Designing a minibinder against a retroviral-like aspartic protease

The site on this retroviral-like aspartic protease family protein, from a Phycisphaerae bacterium, posed a mixed chemical problem. Nonpolar side chains and glycine-rich strands lay among acidic and basic groups, so a binder had to cover greasy surface while finding partners for the polar atoms it buried. The starting minibinder had 74 residues and approached with an N-terminal loop and two helices.

Target sequence: MGHIYADVTIRSAVGSKKAWTGRMLVDTGATDTFVPAGVLRKLGIKPVGRRGYEMADGTEHVLPFGVGVIEIHGEITGGSLVFAGEQDEPLLGVTVLESVGFWVDPRGERLIPRPPKLK

Starting binder: MPRRLRGNPLADFLQTAAAMAEFMRDEFRAFLRRVRKNGGSDEDVREFLRLVRSGRRFFRHLLRRFLRFVERLQ

The two are predicted to dock like this:
Amino acid sequence: MGHIYADVTIRSAVGSKKAWTGRMLVDTGATDTFVPAGVLRKLGIKPVGRRGYEMADGTEHVLPFGVGVIEIHGEITGGSLVFAGEQDEPLLGVTVLESVGFWVDPRGERLIPRPPKLK
Amino acid sequence: MPRRLRGNPLADFLQTAAAMAEFMRDEFRAFLRRVRKNGGSDEDVREFLRLVRSGRRFFRHLLRRFLRFVERLQ
């Protein structure tokens, strides 16, 4: 399965003039979305909580998270954003994908909109 | 790839839900300020409604994750 990237724009609030746009690695194995802390701080996103993580090397870290506006393919959501290391690759996790109504196609090659569900 | 450590799932659900609810409250207040000041453009309204729609998906997803955890305890 190849790597999938999405172009993402992040703001602190709807209507904020400051924005970050970049490619994020889509990681359906990750619940949370990770962004280098400097990016979030420049946008004015403040920590509102903390979460514990086990990293790939087995070490454990407690990282702050905040909430911002995340835009993908014309859809927007409020989303939890973990303050990651400055050199960490930005990762787009499942919670944000579900919020904007997207998922990875069965072959793992691209994001597709999820069909609307009937009540 | 970072993996979220298991903690207290109820506490995590409540922390996350509270953070998002506060964010949505702040966004709603900001939206109302724009409407009061400028009458609110059609694009302002559409963008806020997109945020509300995605917020419903967020809370549904969060709740599903929590309920799956509860079901595993049975």

Plausible as they may be, all the structures and binding effects here were computed, not measured. Target residues are labelled as such, and all others belong to the binder. Each variant was built on the running best, initially the starting design.

1. The first variant combined T16E, E47A and L51Y. In helix 1, T16 had hydrogen-bonded to target R51; in helix 2, E47 had touched target V14 and I76, and L51 target I76 and T77. Judged against the running best, its predicted hold was far looser. Y51 reached more surface, but A47 only grazed target I76, and E16 sat near target D32. Trading a hydrogen bond for like-charge repulsion may have contributed.

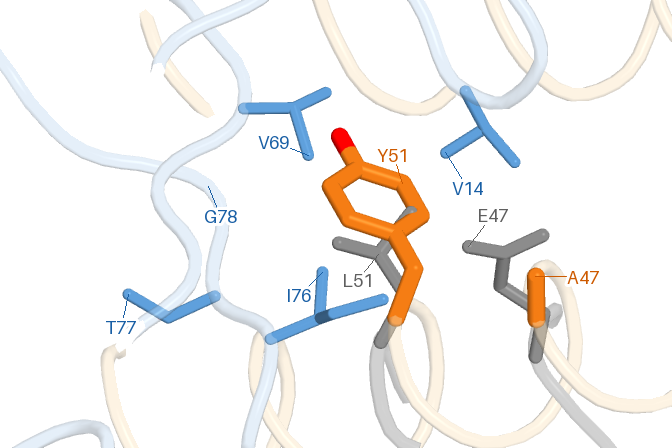
L51Y and E47A near target V14, I76 and T77, with old side chains gray, new ones orange and target residues blue. Here and below, any dashes link polar atoms that lie close in one sampled model; a bond that most other predictions lack is treated as absent in the text.

2. R50K, G55T and L62E all lay in helix 2, where R50 had rested on target I76 and the other two had no steady contact. The variant was predicted to bind more strongly and became the running best. K50 bonded to the backbone of target G74 and paired with target E75, T55 hydrogen-bonded to the backbone of target G78, and E62 formed a salt bridge with target R51, despite nearby target D32. Giving idle positions polar partners probably helped, though no mutation was tested alone.

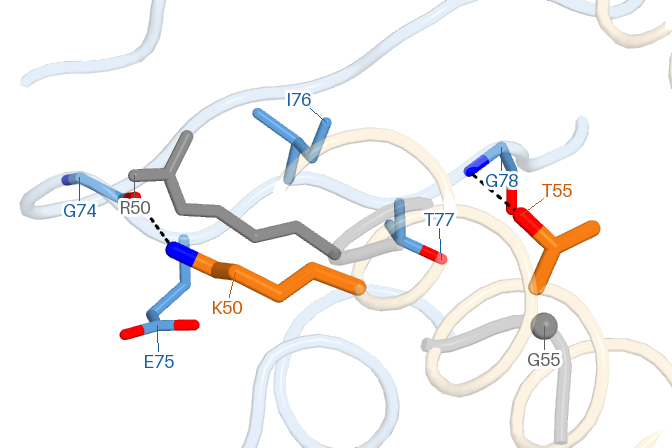
R50K and G55T beside target G74 through G78.

3. Next came R3W, F23V and H61Q. R3 had bonded backbone to backbone with target E54, F23 had covered target V67, G68, V69 and G78, and H61 had contacted target T95 and E98. Engineered into the running best, the mutations loosened predicted binding. W3 kept the backbone bond, which needs no particular side chain. V23 hardly reached the target and Q61 lost target E98; either could have mattered.

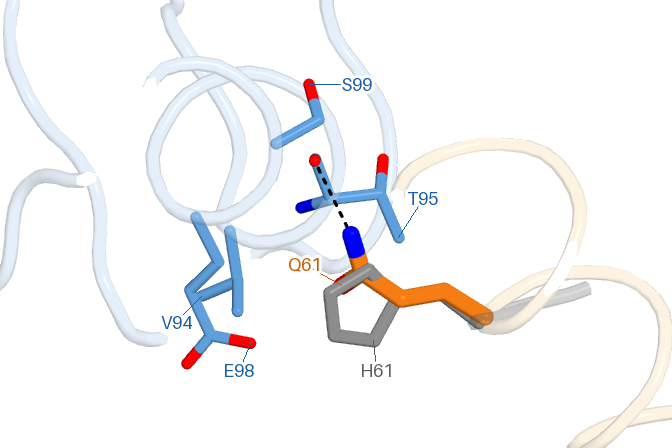
H61Q near target T95, E98 and S99.

4. E27S and E47D shortened two glutamates. E27 had lain against target A13 and V14, hydrogen-bonding to the latter's backbone, while E47 now only brushed target I76. The computed hold was looser than the running best's. D47 behaved like its predecessor, but S27 had no steady contact, suggesting that serine was too short to reach this loop.

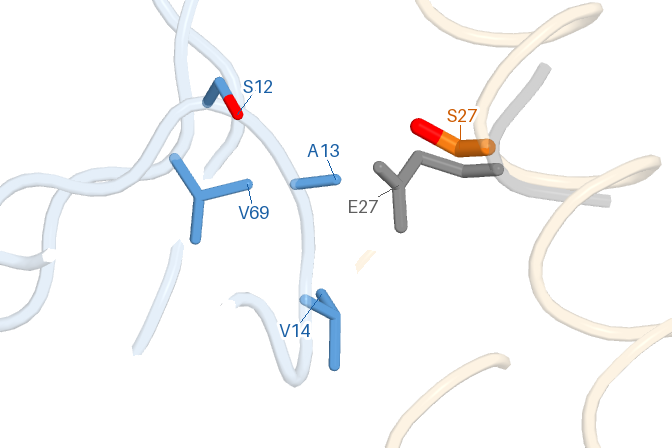
E27S beside target S12, A13 and V14.

5. L5K, E27M and K50Y were tried together. L5 had lain along target G52 to E54 and against target E60, E27 had held the target V14 loop, and K50 had bound target G74 and E75. The variant was predicted to bind far less strongly. K5 added a salt bridge to target E60 and Y50 hydrogen-bonded to target E75, but M27 lost the loop. The new bonds apparently did not repay the lost ones.

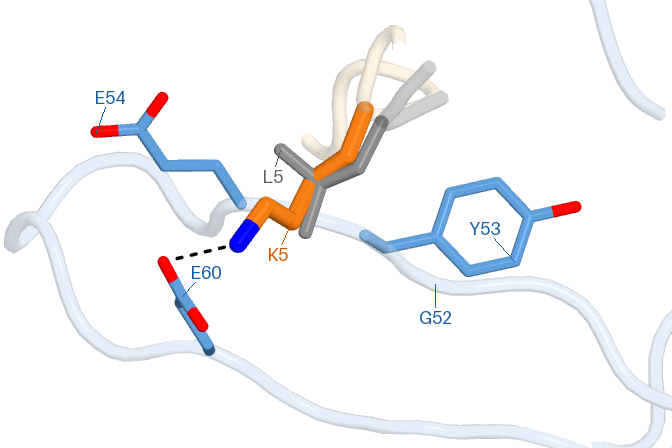
L5K near target G52, Y53, E54 and E60.

6. E27W and S54E enlarged the residue at the target V14 loop and a serine that had hydrogen-bonded to target I76 and T77. The pair greatly loosened predicted binding. No reliable pose emerged, so the new contacts were unknown. Crowding where helix 2 ran close to the target strand was one possible cause.

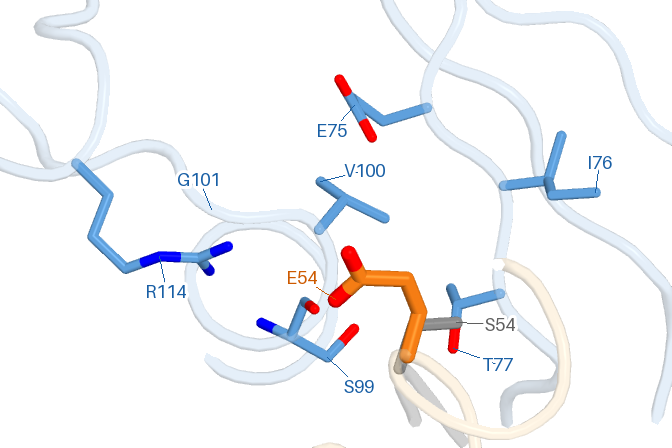
S54E with target E75, I76, T77 and S99.

7. This variant carried D12E, K50T and F58W. D12 had paired with target R51, K50 with target E75, and F58 had nestled against target G79, S80, T95 and V96. Against the running best, the predicted hold was neither firmer nor looser, and the mutations were not kept. E12 and T50 lost their salt bridges, while W58 shifted toward target V67 and G78. Either those bridges mattered little or the larger ring compensated.

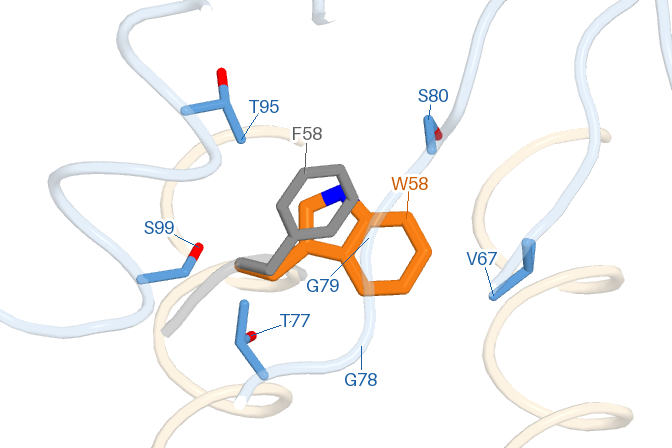
F58W among target V67, G78, G79, S80 and T95.

8. E27Q, K50Y and L51Q altered contacts with target A13 and V14, G74 and E75, and I76 and T77, respectively. The variant was expected to bind far less strongly. Q27 still hydrogen-bonded to the loop, but Q51 lost target T77, S54 lost a hydrogen bond there, and E62 lost its salt bridge. A polar amide may have suited the surface around target I76 less well than leucine.

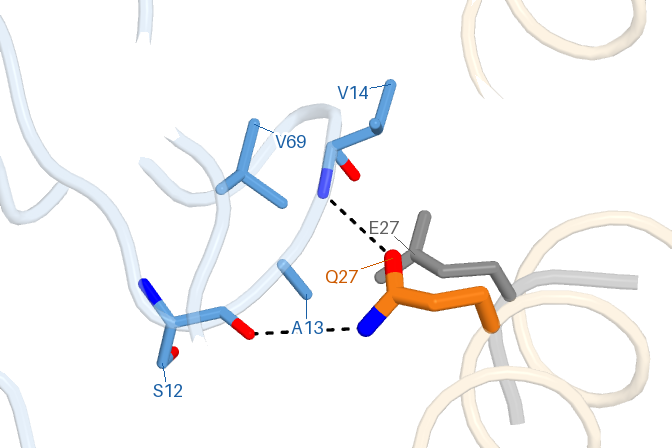
E27Q beside target S12, A13 and V14.

9. A19L enlarged a helix 1 residue touching target V48, and F58M replaced the ring between target G79 and V96. In the model, these mutations loosened binding greatly. L19 added target F65, but M58 touched only target T95 and S99, and neighbouring helix 1 contacts disappeared. Glycine leaves a strand's backbone exposed, and a flat ring probably covered it better than a flexible chain.

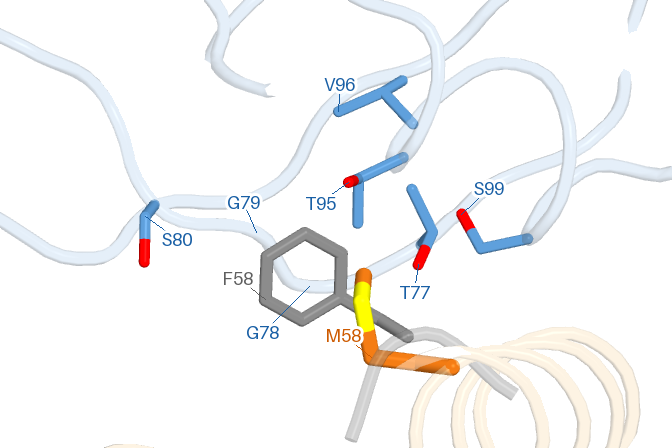
F58M near target G79, S80, T95 and S99.

10. R4H and L5K changed the N-terminal loop. R4 had paired with target D32 and lain on target R51 and Y53, while L5 had bonded to the backbone of target G52. The modelled hold was looser than the running best's. Both the salt bridge and that backbone bond vanished, and K5 approached the like-charged target R51. Since K5 had kept the bond in variant 5, losing arginine may have let the loop slip.

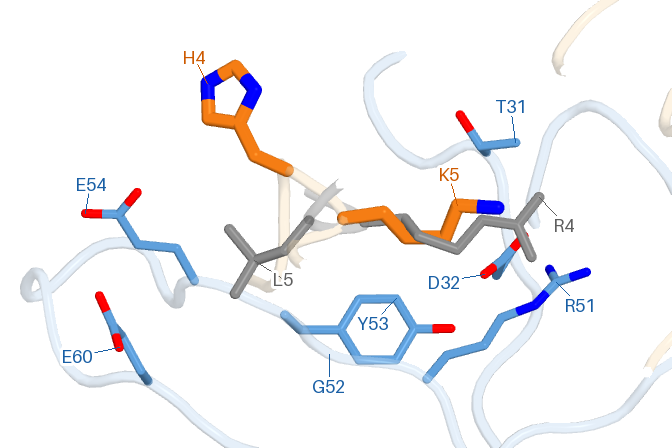
R4H and L5K near target D32, R51, G52 and Y53.

11. P2I was paired with F48Y. P2 had sat against target F34, Y53, M55 and L91, whereas F48 had no steady contact. The variant was predicted to bind about as strongly, leaving the running best unchanged. I2 kept all but target L91, and Y48 stayed off the interface. This greasy patch seemed to accept another nonpolar residue of similar size.

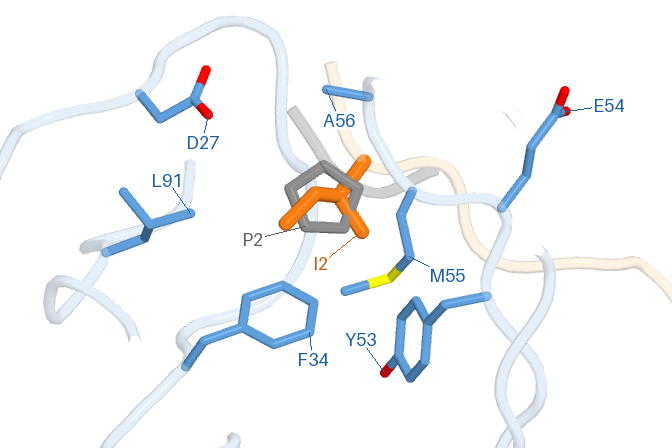
P2I among target F34, Y53, M55 and L91.

12. E27Y and R57N replaced the residues hydrogen-bonded to the backbones of target V14 and S99. Engineered into the running best, they sharply loosened computed binding. Y27 and N57 still touched those residues, but neither kept its hydrogen bond. Proximity alone apparently could not replace a well-aimed polar group.

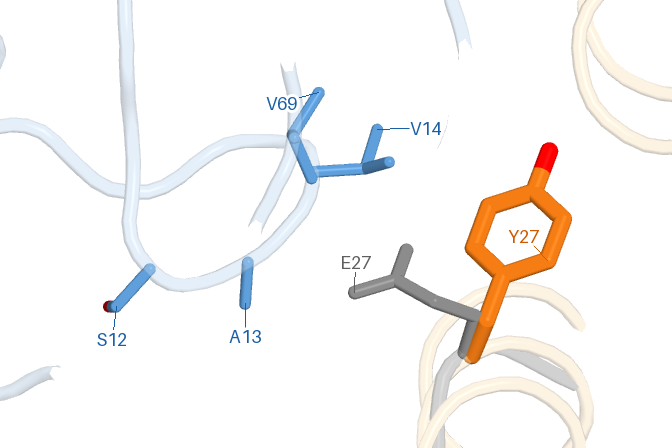
E27Y beside target A13 and V14.

13. L5F and F58I exchanged aliphatic and aromatic character at the contacts with target G52 to E54 and target G79 to V96. The predicted hold was far looser than the running best's. F5 kept most of leucine's contacts, but I58, like methionine, reached only target T95 and S99. Leaving the strand uncovered seemed the likelier cost.

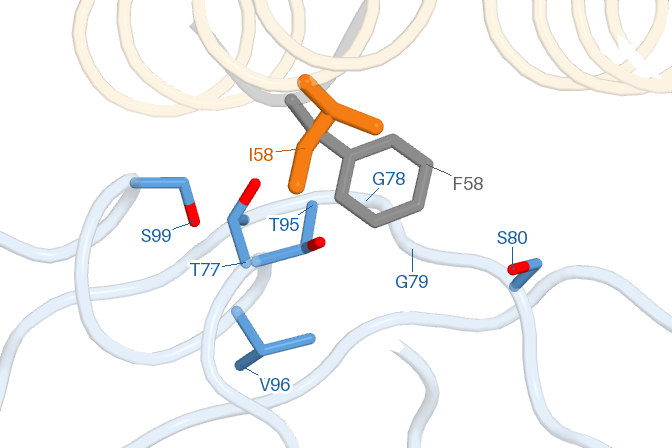
F58I near target G79, S80, T95 and S99.

14. F58Y added a hydroxyl to the ring facing target G79 and S80, and E62Y replaced a partner of target R51. The variant was predicted to bind far less strongly. Y58 kept its packing and hydrogen-bonded to target S80, and Y62 bonded to target D32. However, the E62 salt bridge was gone, and M1, R3 and R4 lost contacts. Y62 may have disturbed the N-terminal loop, though the hydroxyl at 58 could also have been costly.

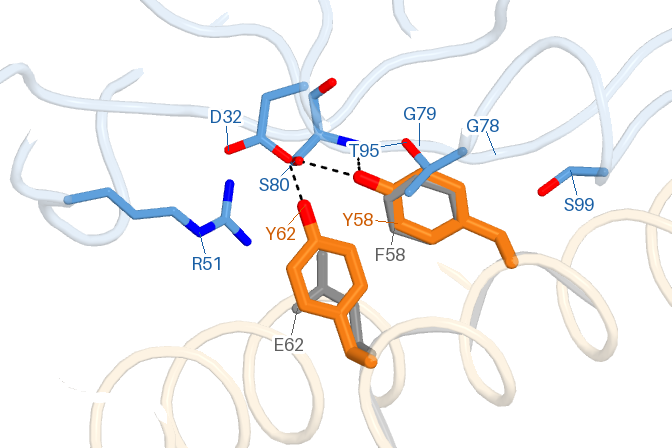
F58Y and E62Y with target D32, R51, G79 and S80.

15. F23Y and E27S altered neighbours on helix 1 that had covered target V67 to V69 and the target V14 loop. They greatly loosened predicted binding. Y23 lost target G68 and G78, S27 scarcely touched target A13, and L51 left target I76 and T77. The drop exceeded that of variant 4, which also had S27, hinting that the hydroxyl fitted this nonpolar patch poorly.

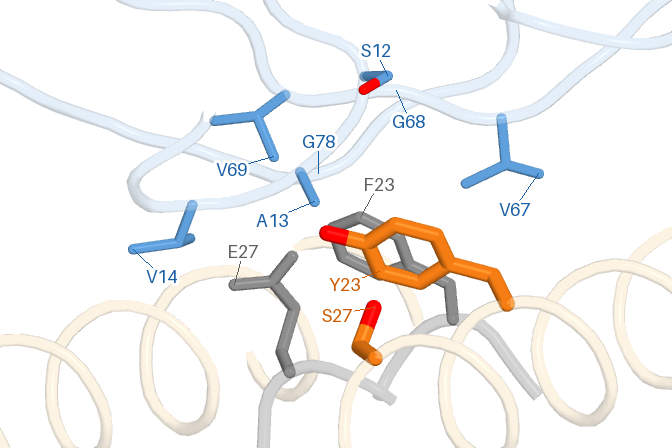
F23Y and E27S near target A13, V14, V67 and V69.

16. P2A and F58L shrank the residues on the target F34 patch and against target G79, S80, T95 and V96. Judged against the running best, the computed hold was far looser. A2 lost target M55 and L91, and L58 touched only target S99. Both probably left surface unfilled.

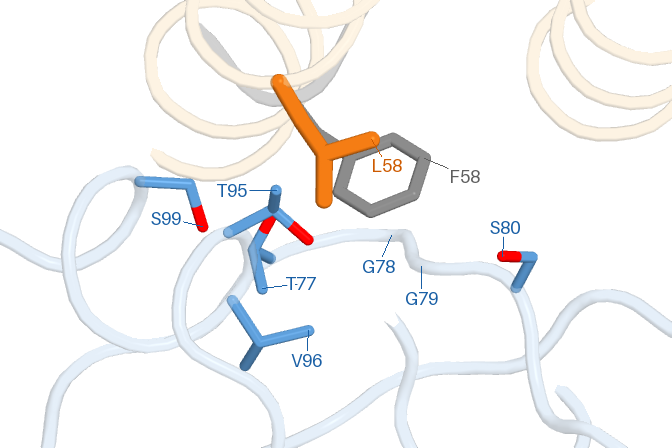
F58L near target G79, T95, V96 and S99.

17. R4K and F23L changed the partner of target D32 and the ring over target V67 to V69. The variant was predicted to bind more strongly and became the running best. K4 kept arginine's contacts, while L23 touched the target only lightly, and A19 and M20 gained target V67 and G78, respectively. Helix 1 may have settled differently, but the contacts did not clearly explain the gain.

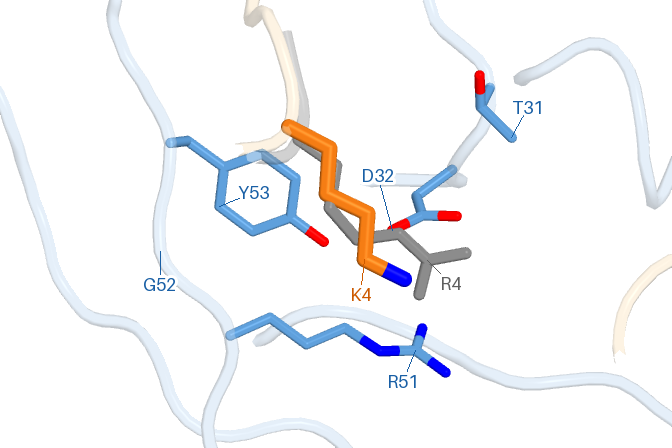
R4K near target D32, R51 and Y53.

18. M1H and S54G replaced a methionine touching target D27 and G29 and the serine bonded to target I76 and T77. The mutations tightened predicted binding and were carried forward. H1 added target A30 and a hydrogen bond to the backbone of target G29. G54 kept a backbone bond to target T77 and T55 gained one, although M20 lost its contacts. Glycine may have let helix 2 lie closer, but the histidine could equally have been responsible.

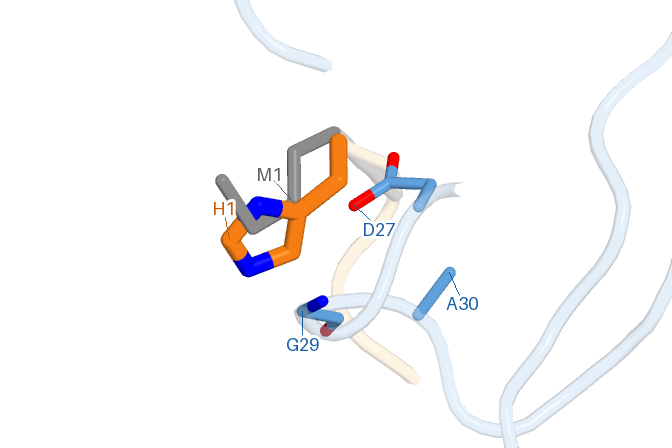
M1H beside target D27, G29 and A30.

19. P2I, K50L and R65D altered the contact with the target F34 patch, a hydrogen bond to target G74, and a salt bridge R65 had acquired with target D32. The predicted hold was far looser than the running best's. L50 lay on target I76 without the bond, D65 only skimmed target T31, and H1 lost its contacts. Since I2 had been tolerated earlier, and so had losing K50, the charge reversal near target D32 was the leading suspect.

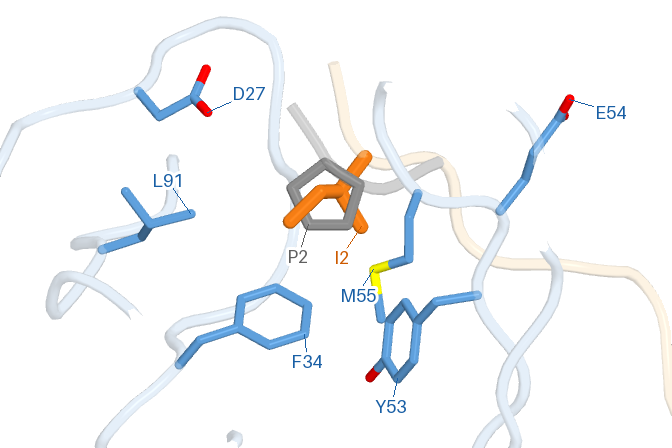
P2I near target F34, Y53 and M55.

The best design overall was variant 18, carrying M1H, R4K, F23L, R50K, S54G, G55T and L62E. It was predicted to bind far better than the start, with a confidently modelled interface.

Final binder: HPRKLRGNPLADFLQTAAAMAELMRDEFRAFLRRVRKNGGSDEDVREFLKLVRGTRRFFRHELRRFLRFVERLQ

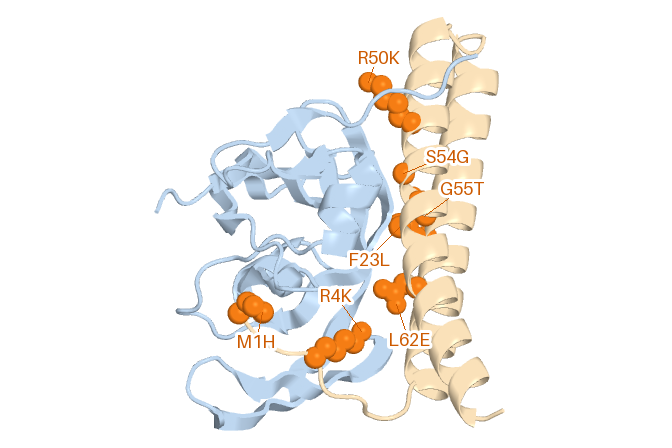
The final complex, with the target pale blue, the binder pale orange and side chains that differ from the start as orange spheres.

Because mutations always came in groups, the preferences at single positions remained inferences. In the N-terminal loop, the predictions favored histidine at 1, proline or a similar nonpolar residue at 2, a positive charge at 4 for target D32, and leucine at 5, with backbone bonds to target G52 and E54. Target R51 was met by D12, T16 and E62, and target D32 also by R65. Along the helices, they favored leucine at 23 and 51, glutamate at 27 for the target V14 loop, lysine at 50, glycine at 54 and threonine at 55 beside the target strand, arginine at 57 for target S99, and phenylalanine, or perhaps tryptophan, at 58. They disfavored variants with a nonaromatic residue at 58, any tested replacement of E27, a large residue at 54, an acid at 16 or 65, or tyrosine at 23 or 62.